# Mutating a nanobody against a bacterial WxcM-like domain-containing protein

The target was a bacterial WxcM-like domain-containing protein.

Target sequence: MKPIPKHSDERGFLIEFLREDENILNFKGQVYASTISPGDIRGNHYHNEKTEIFCVLKGKLKVLIQNINSNKVDEFILDGNKEDLDRLLVPPKFAHTFTNIGNEEVILLAWGNKVHNHEDPDQYEFIIKKQ

Starting nanobody, numbered sequentially rather than by an antibody scheme: QVQLVETGGGSVQAGDSLTLSCAASERIDSLYFMGWYRQVPGKEREPVAALFISQGSINYADSVEGRFTISRDNAKNTMYLRMSSLKPEDTAVYYCAAIKEEPGGGPTNYWGQGTQVTVSS

In silico complex, binder last:
């Protein structure tokens, strides 16, 4: 996972999640934020074409990732309390599920390279069996 | 832009081996991900083997684990898929894929043109 530095002081922190170094006109997709209450689960799907990058700004999130053609489940922890925040990439045809394993609300930031299209959402249900 | 060129496909007999190559126009260690997907006509493209370069891990589809090996040569900017003990059900077009984080553009998916692998019984 590629880390993002936090720039912290007594008032809070700033992260530079997206920078225009040359040309923002090539932006394709969407950036979104989601909250996850303690014990709640989001995801249980995969995409045929979309790649997403995830970062947790607050709280502690367990992420399960599974190649849809494999029974192997990989586990990752995204922790908003780290000094440098991890980013987790999920490529096409990998199912993913997010569980808030902490006692505070998780703030999840995501960047996907395809905008959600209501008529062709590129989202397919896949329930990852825990453990 | 990342350009991907697959080579090494062909026709072989069941039990034979083939090695596919994917030459990238950029350094592999600057990418998030490289992998192999395959497609049988009339079906969806499916993941076969993956290098999670930024995460430092390798993944295989269950149907190929133990028979296929993904690897890379950073000096040649080339990813490989060594396929042994080939079966007729491995017949497909094999695509190389890469994912790069573009400055200001986020993740971008790149695909090669594909190479045909045909396995006769």
């Amino acid at each position: 996972m590629k880390p993002i530095p936090k720039h912290s002081d007594e008032r809070g922190f700033l992260i530079e999640f997206l920078r225009e170094d040359e040309n923002i006109l090539n932006f394709k997709g969407q950036v979104y934020a989601s909250t996850i209450s303690p014990g709640d689960i989001r995801g249980n799907h995969y995409h045929n074409e979309k790649t997403e990058i995830f970062c947790v700004l607050k709280g502690k999130l367990k992420v399960l990732i599974q190649n849809i053609n494999s029974n192997k489940v990989d586990e990752f922890i995204l922790d908003g309390n780290k000094e440098d925040l991890d980013r987790l990439l999920v490529p096409p045809k990998f199912a993913h599920t997010f569980t808030n394993i902490g006692n505070e609300e998780v703030i999840l930031l995501a960047w996907g390279n395809k905008v959600h299209n209501h008529e062709d959402p590129d989202q397919y249900e896949f329930i990852i069996k825990k453990q | 832009q990342v350009q991907l060129v697959e080579t090494g496909g062909g026709s072989v007999q069941a039990g034979d081996s083939l090695t596919l190559s994917c030459a990238a126009s950029e350094r592999i260690d600057s990418l998030y991900f490289m992998g192999w997907y395959r497609q049988v006509p009339g079906k969806e493209r499916e993941p076969v083997a993956a290098l999670f370069i930024s995460q430092g891990s390798i993944n295989y589809a269950d149907s190929v684990e133990g028979r296929f090996t993904i690897s890379r040569d950073n000096a040649k900017n080339t990813m490989y898929l060594r396929m042994s003990s080939l079966k007729p059900e491995d017949t497909a077009v094999y695509y190389c894929a890469a994912i790069k984080e573009e400055p200001g553009g986020g993740p971008t998916n790149y695909w090669g043109q594909g190479t045909q692998v045909t396995v006769s019984s």

Nothing was measured in a lab: the structures were computed, and each effect was judged by scoring the predicted interface.

## Step 1: glutamine in place of Pro107

Glutamine in place of Pro107, in the nanobody's CDR3, was predicted to diminish binding greatly. The proline had rested against the target's Thr51, Ile53, Trp111 and Asn113, with a backbone hydrogen bond to Asn113. The mutant could not be placed reliably, so its contacts were unknown. A compact, rigid ring probably suited this partly hydrophobic patch better than a flexible amide. The starting sequence remained the working design.

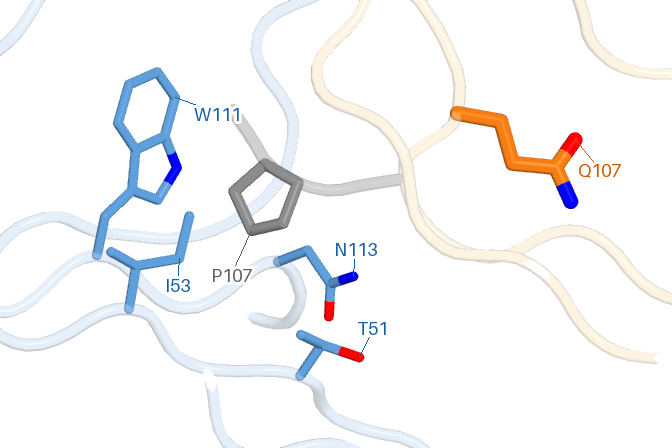
Glutamine (orange) in place of Pro107 (gray), overlaid on the earlier pose, with target Thr51, Ile53, Trp111 and Asn113 (blue). Throughout, dashed lines are the polar contacts of just the one model drawn; the discussion ignores those that don't recur across predictions.

## Step 2: aspartate in place of Tyr32

In CDR1, aspartate in place of Tyr32 brought a predicted gain. The tyrosine had touched target Lys2, Ile53 and Leu89 and hydrogen-bonded to Arg87. Aspartate kept only Lys2, now as a salt-bridge partner. Elsewhere, binder Glu101 picked up target Ile53, while binder Gln55 lost target Leu88. A small acid may have suited the target's positively charged N-terminal end better than a bulky ring. Asp32 was carried forward.

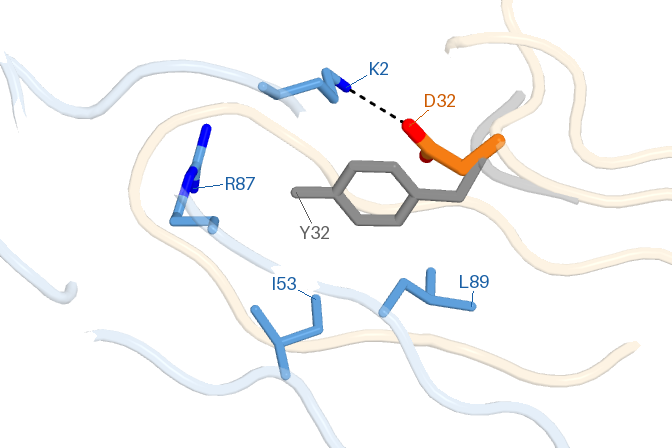
Aspartate in place of Tyr32, with target Lys2, Ile53, Arg87 and Leu89.

## Step 3: asparagine in place of Pro103

With asparagine in place of Pro103 in CDR3, predicted binding was improved. The contacts did not explain why: proline had only grazed target Glu22, and asparagine found no consistent partner. Binder Ser54 gained a hydrogen bond to the backbone of target Met1, while binder Asp32 lost its salt bridge. Removing proline's backbone constraint may have let the loop settle differently. Asn103 joined the working design.

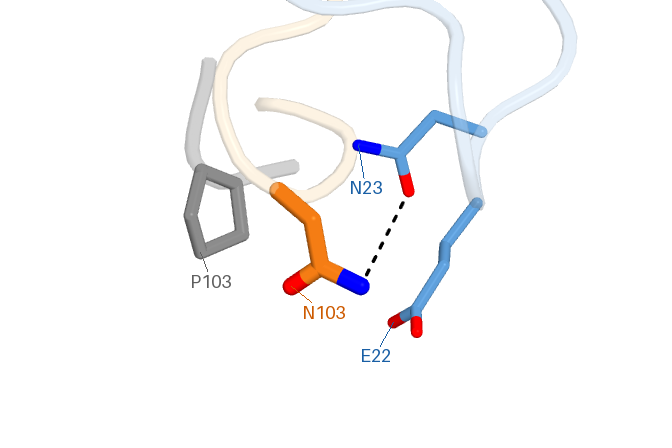
Asparagine in place of Pro103, with target Glu22 and Asn23.

## Step 4: arginine in place of Asn59

Arginine in place of Asn59, in CDR2, was inferior by the score. Asparagine had hydrogen-bonded to target Asn67 and lain against Phe94. Arginine gave up both for a salt bridge with target Asp74. The new charge pair apparently did not make up for the close fit of the short amide, and Asn59 stayed.

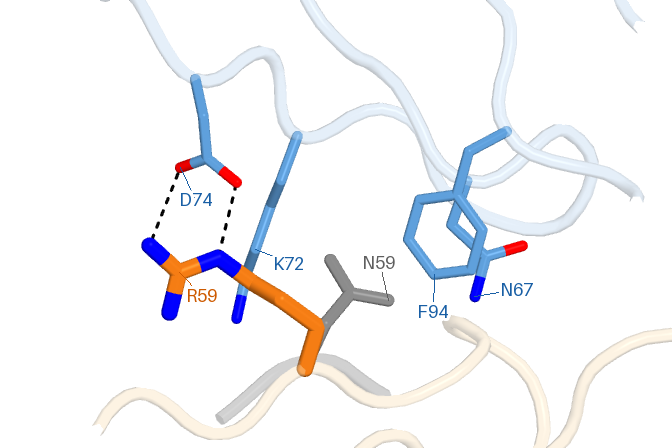
Arginine in place of Asn59, with target Asn67, Lys72, Asp74 and Phe94.

## Step 5: aspartate in place of Pro107

Aspartate in place of Pro107 was predicted to destabilize the complex severely. As with glutamine, no dependable binding arrangement emerged. Putting a charge where the ring had met target Ile53 and Trp111 would probably be costly, but a neutral replacement had also fared badly. The likelier common cause was the loss of proline's shape and rigidity. The proline was retained.

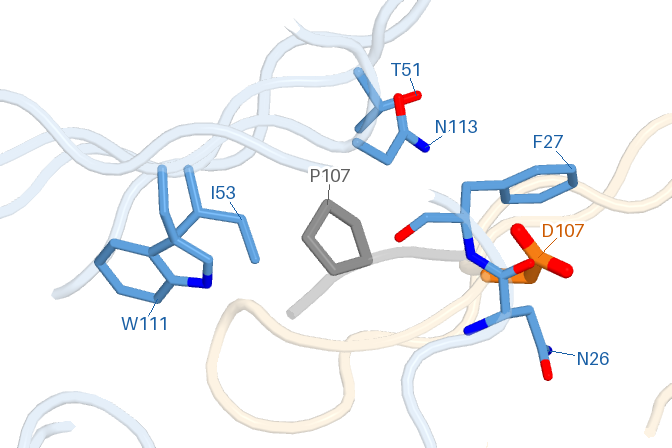
Aspartate in place of Pro107, overlaid on the earlier pose, with target Phe27, Thr51, Ile53, Trp111 and Asn113.

## Step 6: aspartate in place of Gly104

Putting aspartate in place of Gly104 in CDR3 gave a predicted loss. Glycine had formed a backbone-to-backbone hydrogen bond with target Arg19, whereas aspartate merely brushed Arg19, Glu20 and Asp21. The bond may have needed glycine's flexibility, and the two target acids may have repelled another carboxylate. Binder Asp32 regained its salt bridge to target Lys2, but that did not rescue the mutation, which was dropped.

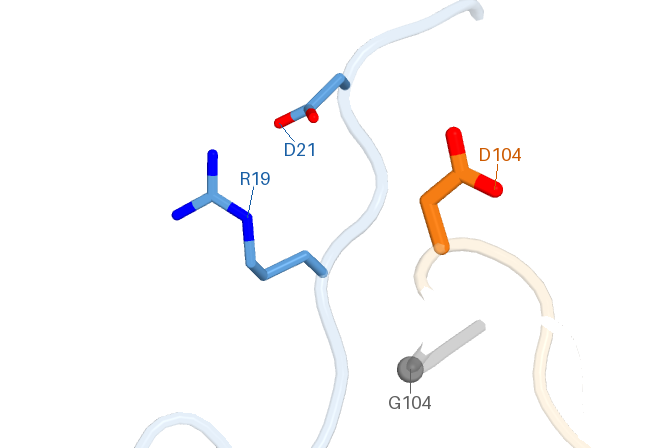
Aspartate in place of Gly104, with the earlier binder overlaid on the new pose beside target Arg19 and Asp21.

## Step 7: arginine in place of Ser57

Arginine in place of Ser57, in CDR2, was predicted to boost binding. Serine had made no lasting contact, but arginine reached Asp74 and Phe76 on a target strand. Its length and positive charge plausibly suited this pairing of an acid and an aromatic ring, although no salt bridge was seen.

Other contacts shifted too. Binder Gln55 regained target Leu88 and hydrogen-bonded to the backbone of Leu89, and binder Asp32 bonded to the backbone of target Met1. The framework lost some contact with target Asn69. Arg57 was carried forward alongside Asp32 and Asn103.

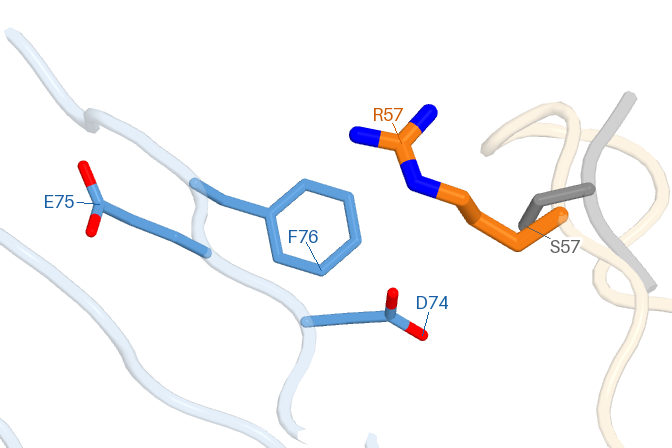
Arginine in place of Ser57, with target Asp74, Glu75 and Phe76.

## Step 8: aspartate in place of Glu101

Aspartate in place of Glu101, in CDR3, left predicted binding essentially unchanged. The shorter acid no longer lay against target Arg87, but it kept the salt bridge to that residue and still touched target Met1 and Ile53. The site seemed to tolerate either length with the charge preserved. The working design kept Glu101.

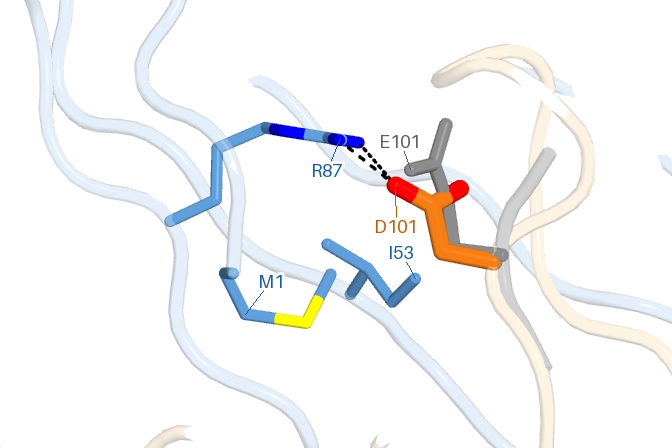
Aspartate in place of Glu101, with target Met1, Ile53 and Arg87.

## Step 9: tyrosine in place of Asn59

With tyrosine in place of Asn59, predicted binding was reduced. The local contacts did not account for this, since tyrosine also hydrogen-bonded to target Asn67 and touched both it and Phe94. However, binder Gln55 lost its hold on target Leu88 and Leu89, so the larger ring may have shifted CDR2. Together with the arginine result, this suggested a preference for a compact residue, and Asn59 remained.

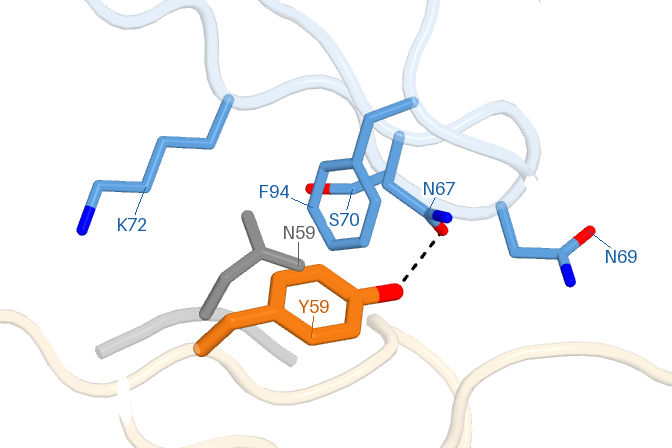
Tyrosine in place of Asn59, with target Asn67, Asn69, Ser70, Lys72 and Phe94.

## Step 10: isoleucine in place of Arg57

Isoleucine in place of Arg57 was predicted to diminish binding. It preserved the contact with target Phe76 but not with Asp74, and binder Gln55 again let go of target Leu88 and Leu89. A shorter, nonpolar side chain apparently served only the aromatic half of the site. Arg57 was kept.

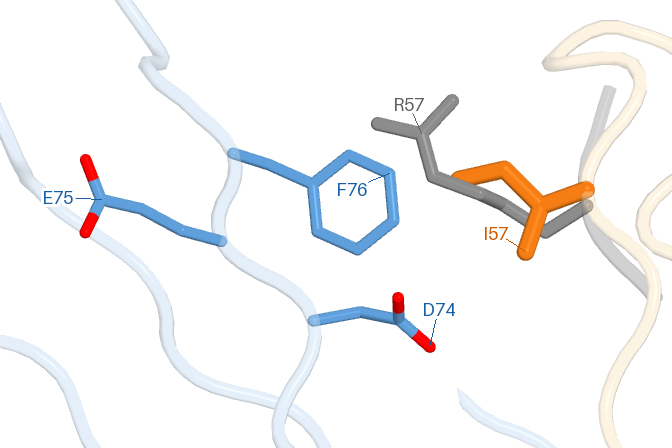
Isoleucine in place of Arg57, with target Asp74, Glu75 and Phe76.

## Step 11: leucine in place of Asn109

Near the end of CDR3, leucine in place of Asn109 was predicted to destabilize the complex. The amide had hydrogen-bonded to target Thr51, Asn113 and the backbone of Glu49. Leucine, similar in size but with no polar side-chain atoms, leaned on target Pro92 instead. Binder Pro107 also lost target Phe27 and Asn113, suggesting that the hydrogen bonds had helped seat the loop. The mutation was discarded.

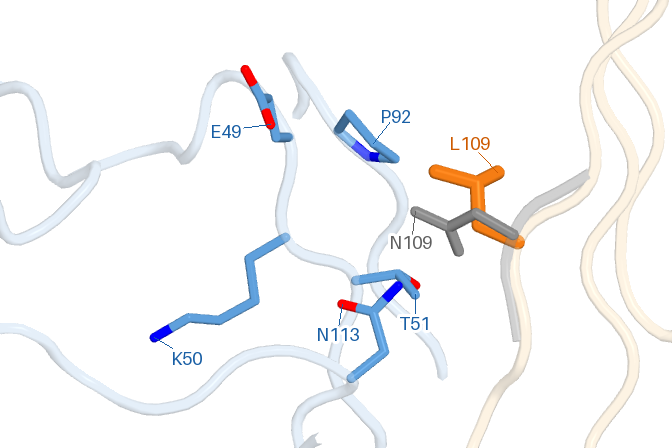
Leucine in place of Asn109, with target Glu49, Lys50, Thr51, Pro92 and Asn113.

## Step 12: methionine in place of Ile58

Methionine in place of Ile58, in CDR2, was about equal by the score. Isoleucine had hydrogen-bonded to target Lys72 through its backbone, and methionine made only glancing contact with that lysine. Neither side chain appeared to contribute much to the interface. Ile58 stayed.

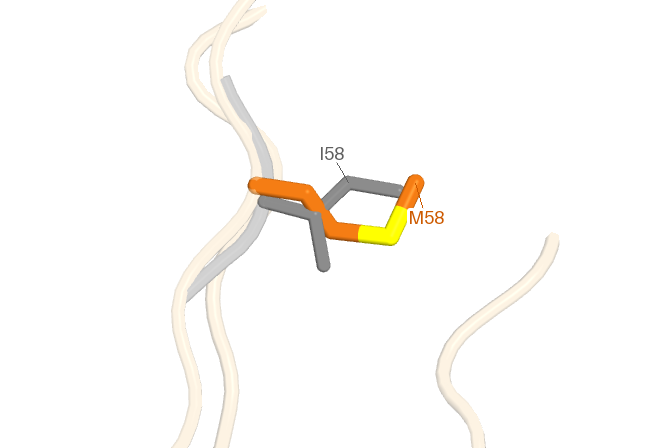
Methionine in place of Ile58, with no target residue near enough to be drawn.

## Step 13: isoleucine in place of Asn109

Isoleucine in place of Asn109 produced a predicted loss. Like leucine, it traded the hydrogen bonds to target Glu49, Thr51 and Asn113 for contact with Pro92, and binder Pro107 no longer rested on target Phe27 or Asn113. The similar behavior of two differently branched hydrophobic residues pointed to the missing amide as the cause. Asn109 was retained.

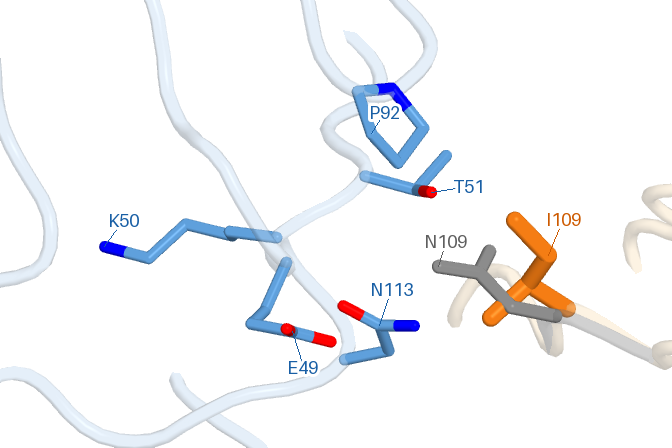
Isoleucine in place of Asn109, with target Glu49, Lys50, Thr51, Pro92 and Asn113.

## Step 14: isoleucine in place of Thr108

With isoleucine in place of Thr108 in CDR3, predicted binding was about the same. Threonine had only skimmed target Asn26 and Asn113, while isoleucine settled against target Asn26 and Phe27. A nonpolar side chain beside an aromatic ring was chemically reasonable, but the added contact brought no clear benefit. The working design kept Thr108.

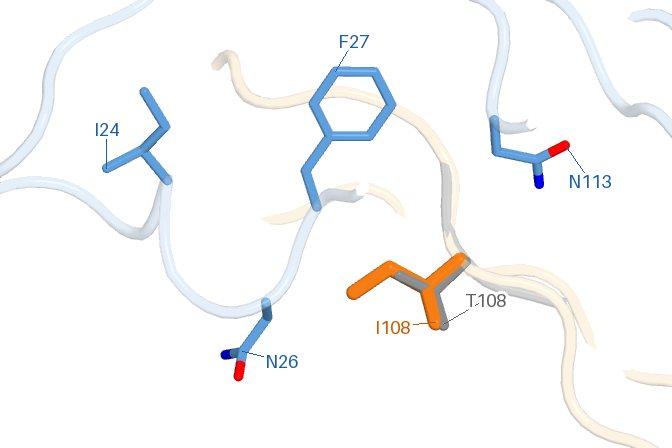
Isoleucine in place of Thr108, with target Ile24, Asn26, Phe27 and Asn113.

## Step 15: proline in place of Asn103

Proline in place of Asn103, a return to the starting residue, was inferior by the score. Asparagine by now lightly touched target Glu22, and proline had no stable partner. Elsewhere, binder Asp32 lost its hydrogen bond to target Met1, binder Glu101 lost contact with that methionine, and binder Ile58 lost its bond to target Lys72. This agreed with step 3 and suggested an indirect effect through loop shape. Asn103 remained.

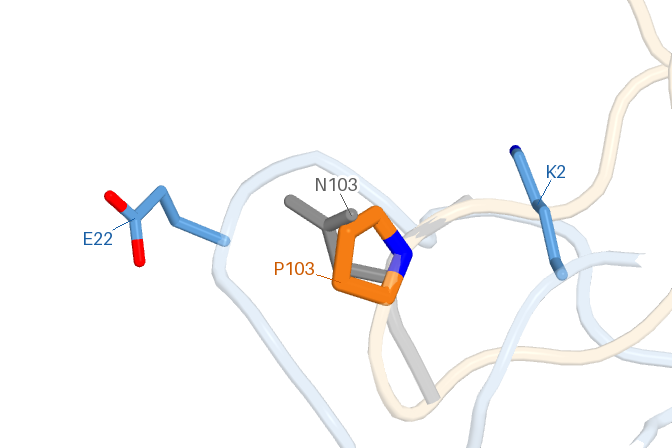
Proline in place of Asn103, with target Lys2 and Glu22.

## Step 16: alanine in place of Gln55

In CDR2, alanine in place of Gln55 caused a large predicted loss. Glutamine had lain across target Phe76, Leu88 and Leu89 and hydrogen-bonded to the Leu89 backbone. Alanine reached only Phe76, and contacts around the target's N-terminus rearranged. Glutamine probably did two jobs, covering hydrophobic surface with its stem and satisfying a backbone group with its tip. It was kept.

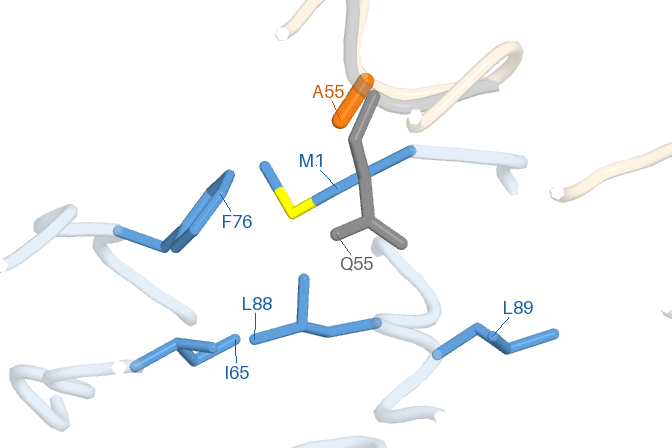
Alanine in place of Gln55, with target Met1, Ile65, Phe76, Leu88 and Leu89.

## Step 17: serine in place of Asp32

Serine in place of Asp32 was predicted to diminish binding. Aspartate had sat against target Met1 and hydrogen-bonded to its backbone, whereas serine scarcely reached target Met1 or Leu89. Small size alone therefore seemed insufficient here, and the carboxylate probably helped hold the target's N-terminus. Asp32 stayed.

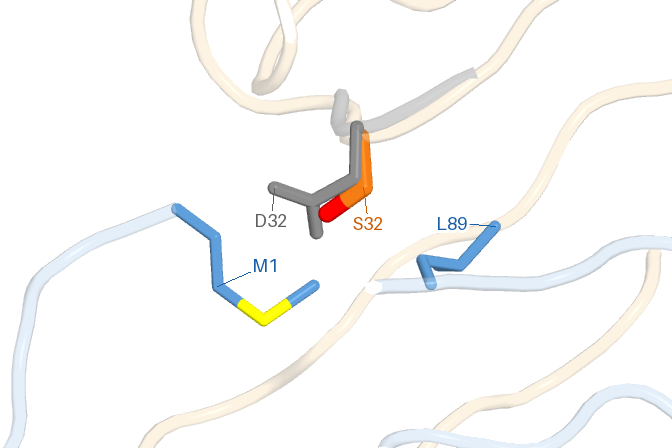
Serine in place of Asp32, with target Met1 and Leu89.

## The resulting design

The best design overall came from step 7 and was far superior to the start by the score. It carried aspartate in place of Tyr32, arginine in place of Ser57 and asparagine in place of Pro103, and its interface was predicted with confidence.

Final sequence: QVQLVETGGGSVQAGDSLTLSCAASERIDSLDFMGWYRQVPGKEREPVAALFISQGRINYADSVEGRFTISRDNAKNTMYLRMSSLKPEDTAVYYCAAIKEENGGGPTNYWGQGTQVTVSS

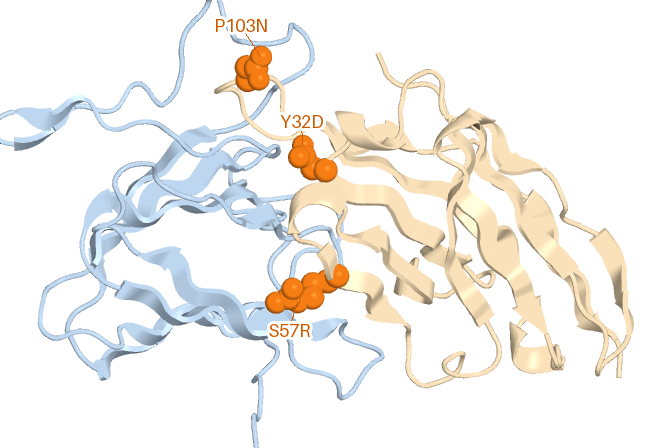
The final complex, with the target pale blue, the binder pale orange and the mutated side chains as orange spheres.

## What this target wants from a binder

The predictions most strongly favored keeping binder Pro107 against target Ile53 and Trp111, and binder Gln55 across target Phe76, Leu88 and Leu89. They also favored short amides at binder position 109, bonding to target Glu49, Thr51 and Asn113, and at position 59, beside target Asn67 and Phe94.

The predicted gains came from a small acid at binder position 32 near the target's N-terminus, a long basic side chain at 57 spanning target Asp74 and Phe76, and asparagine rather than proline at 103. Glycine was preferred at 104, either acid at 101 paired with target Arg87, and 58 and 108 each tolerated the one mutation tried. The binder's framework residues Tyr37, Arg45, Glu46, Pro47 and Asp62 also met the target but were never varied, so their importance was untested.

The predictions argued against replacing Pro107 with a flexible polar residue, trimming Gln55, putting hydrophobic residues at 57 or 109, adding bulk at 59, or placing an acid at 104 beside the target's own acids.